Nanobody mutations against a halobacterial output domain

The target is the Halobacterial output domain-containing protein from Haloarculaceae, possibly just one domain of it: MRTRSMGEPQSASQAVVEAVAARAGVDPLELETPLYDAIDPDELDALLEGTNRGGRSPVEVTLRYNGYMVTVDGDLTVTITE

The starting nanobody, numbered sequentially along the chain like the target, is: QVQLVESGGGVVQPGRSLRLSCAASGSSFRIYDMGWYRQAPGKQRELVASINIINGEINYADSVKGRFTISRDNSKNTMYLQMNSLKPEDTAVYYCYAIVLVPSPGPNIVELRYWGQGTQVTVSS

Modelled complex:
Amino acid sequence: MRTRSMGEPQSASQAVVEAVAARAGVDPLELETPLYDAIDPDELDALLEGTNRGGRSPVEVTLRYNGYMVTVDGDLTVTITE
Amino acid sequence: QVQLVESGGGVVQPGRSLRLSCAASGSSFRIYDMGWYRQAPGKQRELVASINIINGEINYADSVKGRFTISRDNSKNTMYLQMNSLKPEDTAVYYCYAIVLVPSPGPNIVELRYWGQGTQVTVSS
Repeated sequence: MRTRSMGEPQSASQAVVEAVAARAGVDPLELETPLYDAIDPDELDALLEGTNRGGRSPVEVTLRYNGYMVTVDGDLTVTITE
Repeated sequence: QVQLVESGGGVVQPGRSLRLSCAASGSSFRIYDMGWYRQAPGKQRELVASINIINGEINYADSVKGRFTISRDNSKNTMYLQMNSLKPEDTAVYYCYAIVLVPSPGPNIVELRYWGQGTQVTVSS
């Protein structure tokens, strides 16, 4: 895992939670449902970790979380639709 | 984990044909859907053709209907895109993709979309 500067998400789980909270206009702790109700956060993080290494095929993960359709990729870019 | 490898791209004159291949390997996850997207310079990636692995339904973008044919060889775990009557507008990087659906703890399904590395198709005089 690469070292990241302060203010950037360090994991897919963190990226998803932070993006959804920002879209909803709330603090992450105020979200109605925790991430683990939608996906095992450790499995999400493991799945996307290293997808940019060694010629592995890129993967995007899409899930429903706190009323949003959320897509996250190996660059930790989160796309939200409703 | 699924790996996808494309081949068959190249440079051809308008009106000619190419056949793209996408070999899938890896995990025991059940592939639900496979197909092809393309991305031309300065444009968003667009769906070209798809095949639902479960029921065999095939869809094509309007711009390629009648010219492109998607098919699959289960014995080789390989998907093909036969591209006939190629036009300059078909110039793009072509990506195969595969969709795996994974159960989630709630009522939802988690979608994993795997992408190939892309293969260039150039149609020019």

All structures and outcomes here are computed predictions that have not been tested experimentally.

1. What does Y114->D do in the nanobody's CDR3, where the tyrosine rests against target V59? Result: Predicted affinity is far lower, and the starting sequence remains the parent. The model no longer settles on a reliable binding position. A short, charged side chain is probably a poor substitute for an aromatic ring beside a hydrophobic valine.

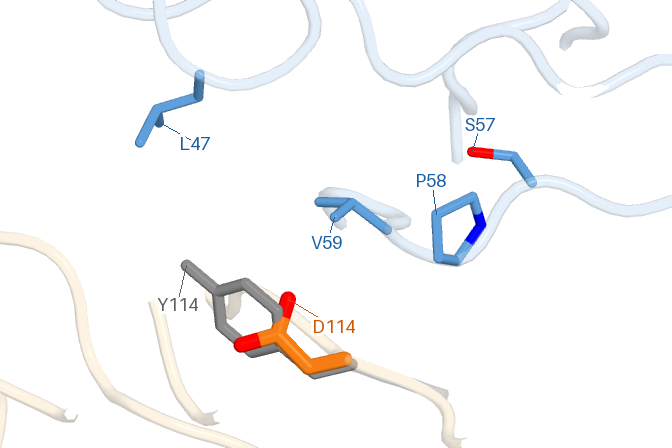
Y114->D near target L47, S57, P58 and V59, with the old side chain gray, the new one orange and the target's residues blue. The close-ups each come from a single predicted structure, whose polar contacts are dashed; the text goes by what most predictions agree on, which may be fewer bonds.

2. What follows from R113->K, at a CDR3 residue whose backbone hydrogen-bonds to the backbone of target E60? Result: Computed binding is about the same, so the parent keeps R113. Lysine makes the same backbone bond. It is also long and positively charged, which may let it stand in for arginine beside the acidic E60.

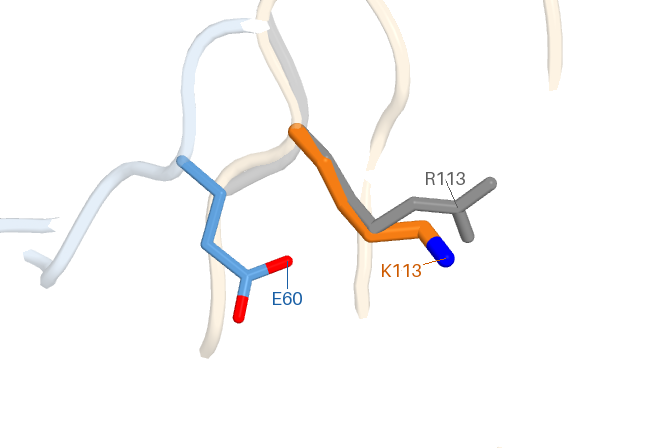
R113->K beside target E60.

3. How does the design respond to N108->E, where the CDR3 asparagine lies against target R64? Result: Predicted affinity hardly moves, and the mutation is not kept. Glutamate still touches R64, and nanobody S104 picks up contact with target A38. Opposite charges might be expected to attract, but no salt bridge with R64 appears.

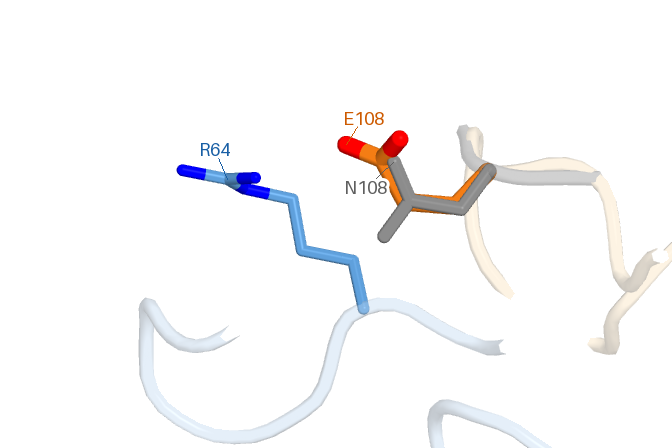
N108->E beside target R64.

4. What happens when P105->K, N108->P and Y114->F are combined in CDR3? In the parent sequence, P105 sits against target D37 and I39, N108 against R64, and Y114 against V59. Result: The variant is a much poorer predicted binder and is dropped. K105 only grazes target Y36, and P108 has no lasting target contact, while F114 still meets V59. The lost contacts, or proline's constraint on the loop, could be responsible, but this round cannot separate the mutations.

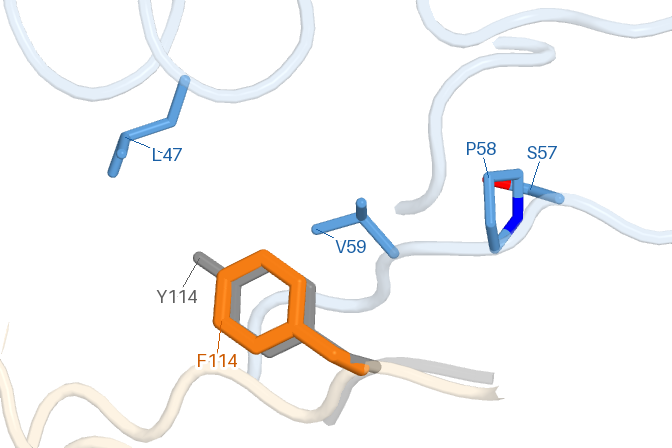
Y114->F near target L47, S57, P58 and V59.

5. What is the effect of V102->I, at a CDR3 position with no consistent target contact? Result: The mutation is predicted to boost binding and enters the parent sequence. Isoleucine makes no consistent target contact either, so the contacts do not explain the gain. Its extra carbon may help support the loop from within the nanobody.

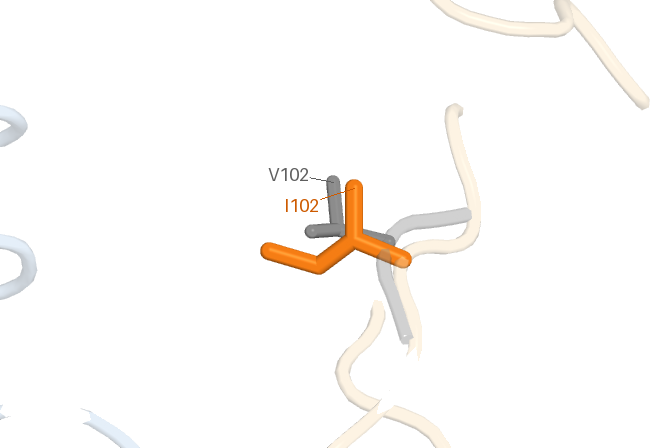
V102->I, with no target residue close enough to be drawn.

6. What comes of Y32->F in CDR1, I54->P in CDR2 and P107->G in CDR3, where none of the old residues steadily touches the target? Result: Computed binding goes up, and all three mutations are carried forward. The new residues also lack steady target contacts. Replacing proline with glycine could free CDR3 to settle against the target, but that is conjecture, and no single mutation can take the credit.

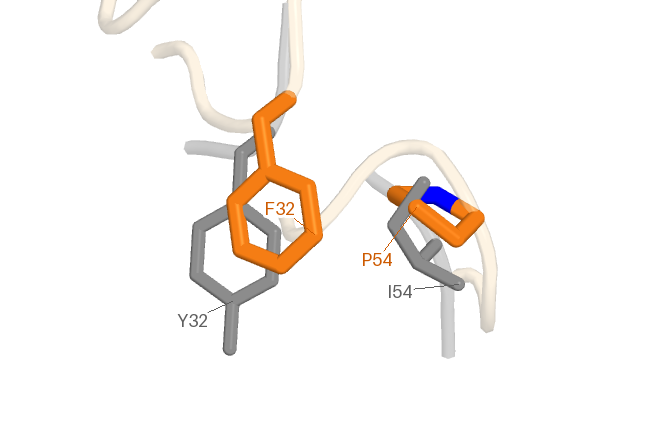
Y32->F and I54->P, with no target residue close enough to be drawn.

7. How do I109->Y, E111->H and L112->Y fare together in CDR3? I109 brushes target T62 and L63, E111 pairs backbone to backbone with T62, and L112 nestles against L47 and V61. Result: This set is predicted to diminish binding sharply, and the parent stands. Y109 brushes only T62, while H111 and Y112 keep their predecessors' contacts. Nanobody framework residue L4 loses its backbone hydrogen bond to target S57. Tyrosine may be too bulky for the leucine's hydrophobic site, shifting the nanobody, though either of the other mutations could contribute.

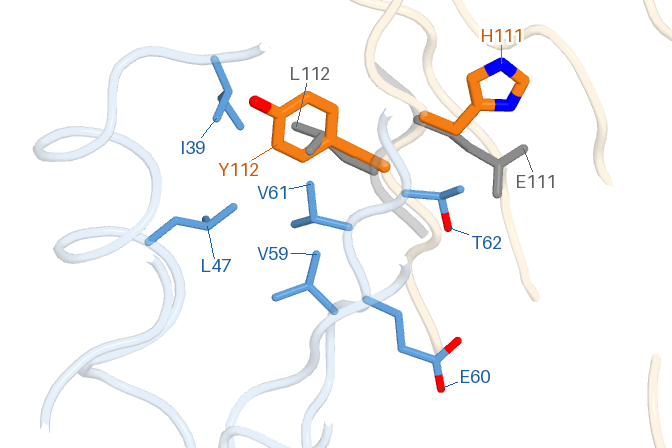
L112->Y and E111->H near target I39, L47, V59, E60, V61 and T62.

8. What does V110->I change, given that this CDR3 valine lies against target I39 and L63 in the current parent? Result: Predicted affinity is essentially level, and valine stays. Isoleucine holds the contact with I39 but not the one with L63. The hydrophobic site seems to accept a slightly larger branched side chain without rewarding it.

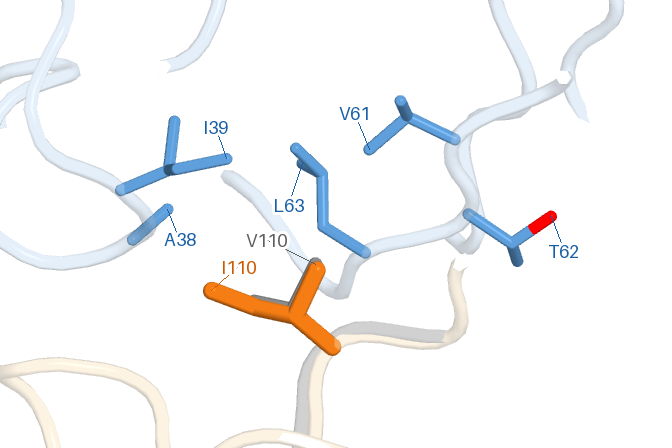
V110->I near target A38, I39, V61, T62 and L63.

9. What happens with S104->G, P105->N and E111->K in CDR3? S104 touches target A38, P105 touches D37 and I39, and E111 shares a backbone hydrogen bond with T62. Result: The variant is neither a better nor a poorer predicted binder, and it is set aside. G104 has only faint contact with A38. N105 hydrogen-bonds to the backbone of Y36, pairs its own backbone with that of A38 and still touches I39. K111 keeps the T62 bond and also leans on that residue, but nanobody G106 loses its backbone bond to target D37. Gains and losses may cancel as the loop rearranges.

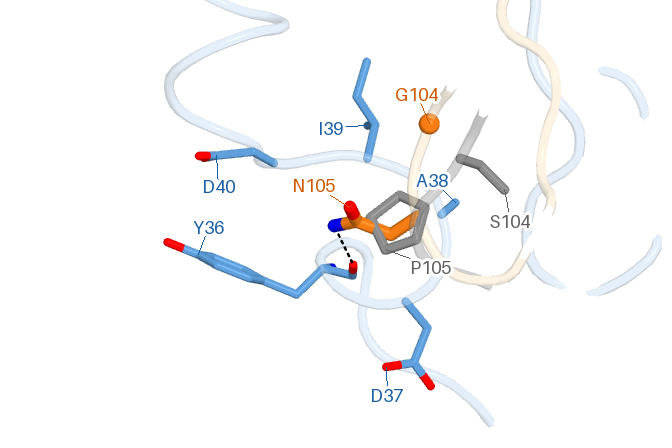
P105->N and S104->G near target Y36, D37, A38, I39 and D40.

10. What is the outcome of G106->R, where the CDR3 glycine bonds backbone to backbone with D37 in a target helix? Result: Computed binding stays roughly where it was, and the parent retains glycine. Arginine preserves the backbone bond, lies against D37 and forms a salt bridge with it. The cost of ordering and desolvating a long charged side chain may offset that attraction.

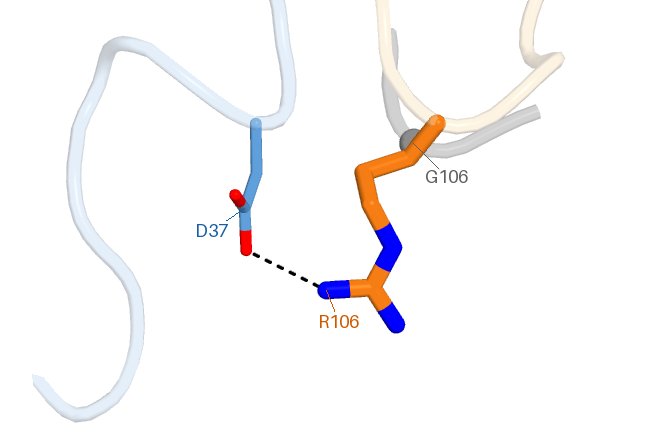
G106->R beside target D37.

11. How does N108->T affect the design, with the CDR3 asparagine resting on target R64? Result: There is little change in predicted affinity, so N108 remains. Threonine has no persistent target contact, while nanobody S104 gains a hydrogen bond to the backbone of target D37. The R64 contact appears dispensable, or at least easy to compensate for.

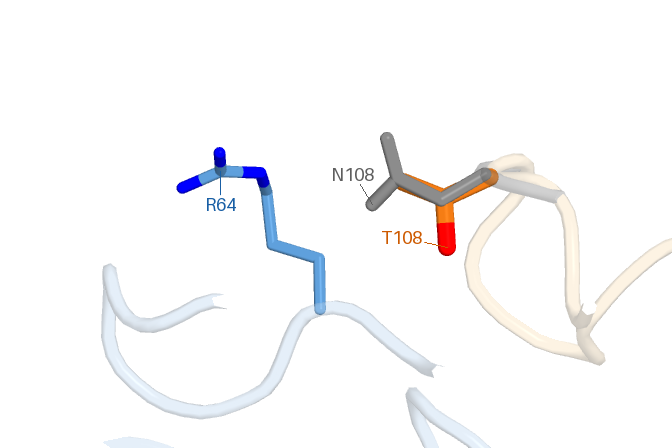
N108->T near target R64.

12. What does R113->Y do at the CDR3 position whose backbone pairs with target E60? Result: Computed binding goes down steeply, and the mutation is discarded. The backbone bond survives, so the contacts do not account for the drop. Since lysine is tolerated in round 2, a positive charge near E60 or a slender, flexible side chain may be what matters.

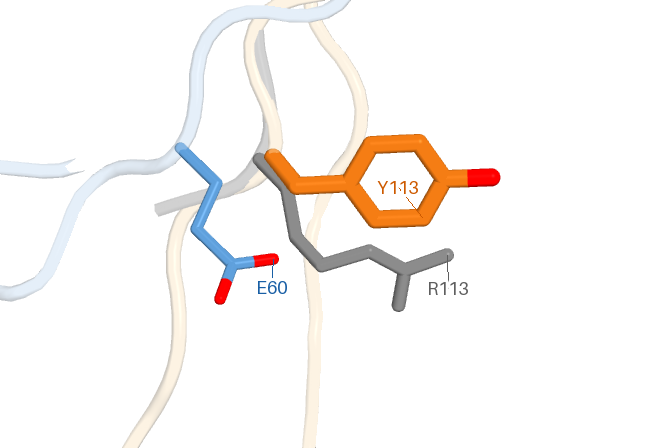
R113->Y beside target E60.

13. What follows when S104->A, P105->T and Y114->H are made together in CDR3? The old residues touch target A38 (S104), D37 and I39 (P105), and V59 (Y114). Result: Predicted affinity is lower, and the parent is unchanged. A104 now meets I39. T105 lies against Y36 and I39 and hydrogen-bonds to the backbones of Y36 and D40, while H114 only skims P58 and V59.

Elsewhere, nanobody Q1 bonds to the backbone of target L47, and nanobody Y95 and R45 approach target R56, the latter bringing like charges together. Nanobody L4, G106 and V110 lose their links to target S57, D37 and L63, respectively. The whole nanobody seems to shift, perhaps because the smaller, more polar histidine covers V59 poorly, although the mutations at 104 and 105 may share the blame.

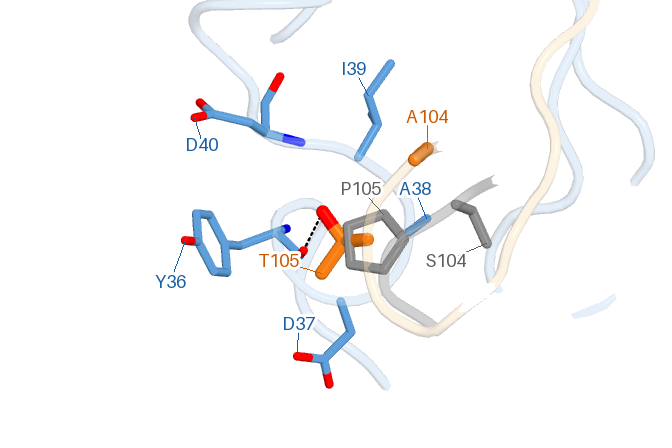
P105->T and S104->A near target Y36, D37, A38, I39 and D40.

14. How does CDR3 take P105->R, G106->I and N108->D? P105 rests on target D37 and I39, G106 pairs with the D37 backbone, and N108 touches R64. Result: Computed binding is comparable to the parent's, and none of these is adopted. R105 contacts Y36 and D37 and takes over the backbone bond to D37. I106 lies against D37, D108 stays on R64, and nanobody Q3 gains hydrogen bonds to target S57, including its backbone. This stretch of the loop appears able to engage the target's helix in several ways.

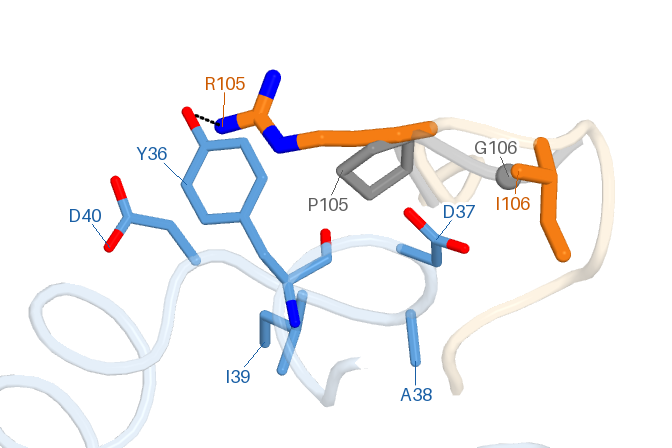
P105->R and G106->I near target Y36, D37, A38, I39 and D40.

15. What is the effect of G106->A, N108->P and R113->S in CDR3? G106 and R113 make backbone bonds with target D37 and E60, respectively, and N108 lies against R64. Result: These mutations are predicted to diminish binding greatly and are left behind. Both backbone bonds persist and A106 adds contact with D37, but P108 has no stable target contact. Losing R64 alone is an unlikely cause, given round 11. Proline at 108, also present in round 4, and the loss of the long basic side chain at 113 are both plausible causes.

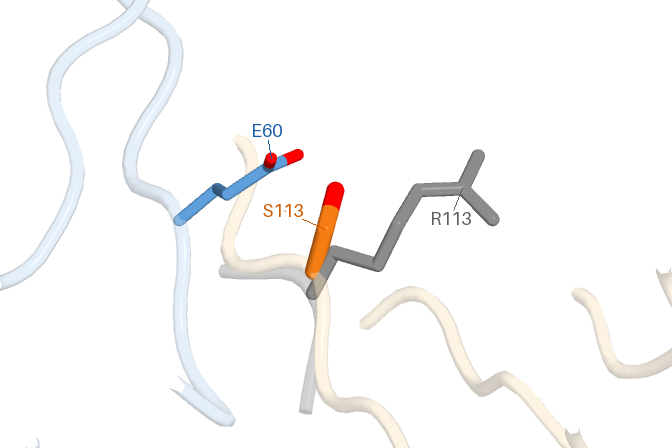
R113->S beside target E60.

16. What does R113->K do in the current parent sequence, where the arginine still pairs with the backbone of target E60? Result: Predicted affinity is virtually unchanged, and arginine is retained. Lysine keeps the backbone bond, as in round 2. This supports the inference that either long, basic side chain suits the position.

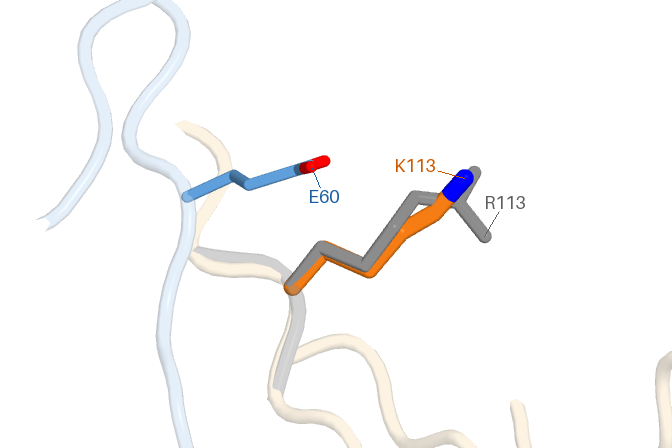
R113->K next to target E60.

17. What comes of S104->V, P105->V and V110->Y in CDR3? S104 meets target A38, P105 meets D37 and I39, and V110 meets I39 and L63. Result: The combination is a poorer predicted binder and is not carried forward. V104 lightly touches Y36, D37 and A38, and V105 makes no sustained contact. Y110 keeps I39 and L63 and adds a hydrogen bond to target E43. Nanobody N108 gains a bond to the target D37 backbone, while G106 loses its own. A looser fit against the helix may outweigh the new bonds, though the individual effects are unresolved.

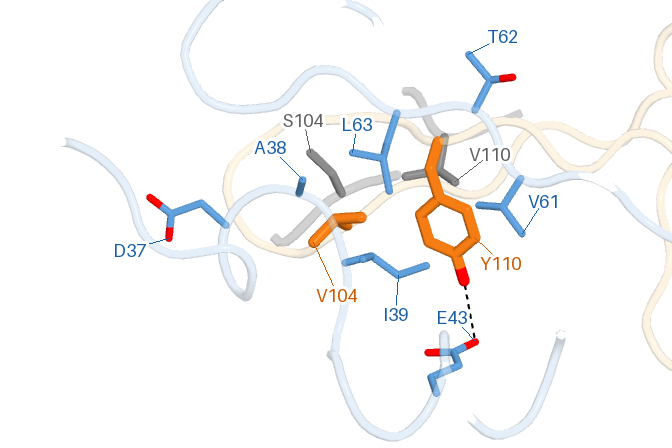
V110->Y and S104->V near target D37, A38, I39, E43, V61, T62 and L63.

The best design is the parent from round 6, carrying Y32->F, I54->P, V102->I and P107->G. It has a confidently modelled interface and is a far better predicted binder than the start.

Its sequence is: QVQLVESGGGVVQPGRSLRLSCAASGSSFRIFDMGWYRQAPGKQRELVASINIPNGEINYADSVKGRFTISRDNSKNTMYLQMNSLKPEDTAVYYCYAIVLIPSPGGNIVELRYWGQGTQVTVSS

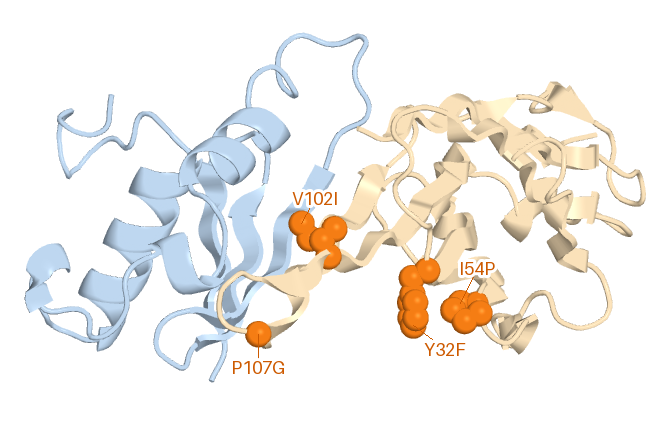
The final complex, with the target pale blue, the nanobody pale orange and the side chains that differ from the start shown as orange spheres.

The predictions favor a binder that runs its backbone along the target's strand, with nanobody E111, R113 and framework W115 pairing with target T62, E60 and P58, and L4 bonding to S57. Hydrophobic side chains support this pairing: valine or isoleucine at 110 against target I39, leucine at 112 against L47 and V61, and tyrosine at 114 against V59. Position 113 is best left as arginine or lysine.

Nanobody positions 104 to 106, facing target D37 to I39, accept several chemistries, and 108 accepts small polar or acidic residues near R64. New hydrogen bonds or a salt bridge in this region bring no predicted gain. The gains come from positions without steady target contact, so isoleucine at 102 and the set of F32, P54 and G107 are worth keeping.

The predictions argue most clearly against aspartate at 114 and tyrosine at 113. Proline at 108, tyrosine at 112, serine at 113 and histidine at 114 also call for caution, though each appears only alongside other mutations.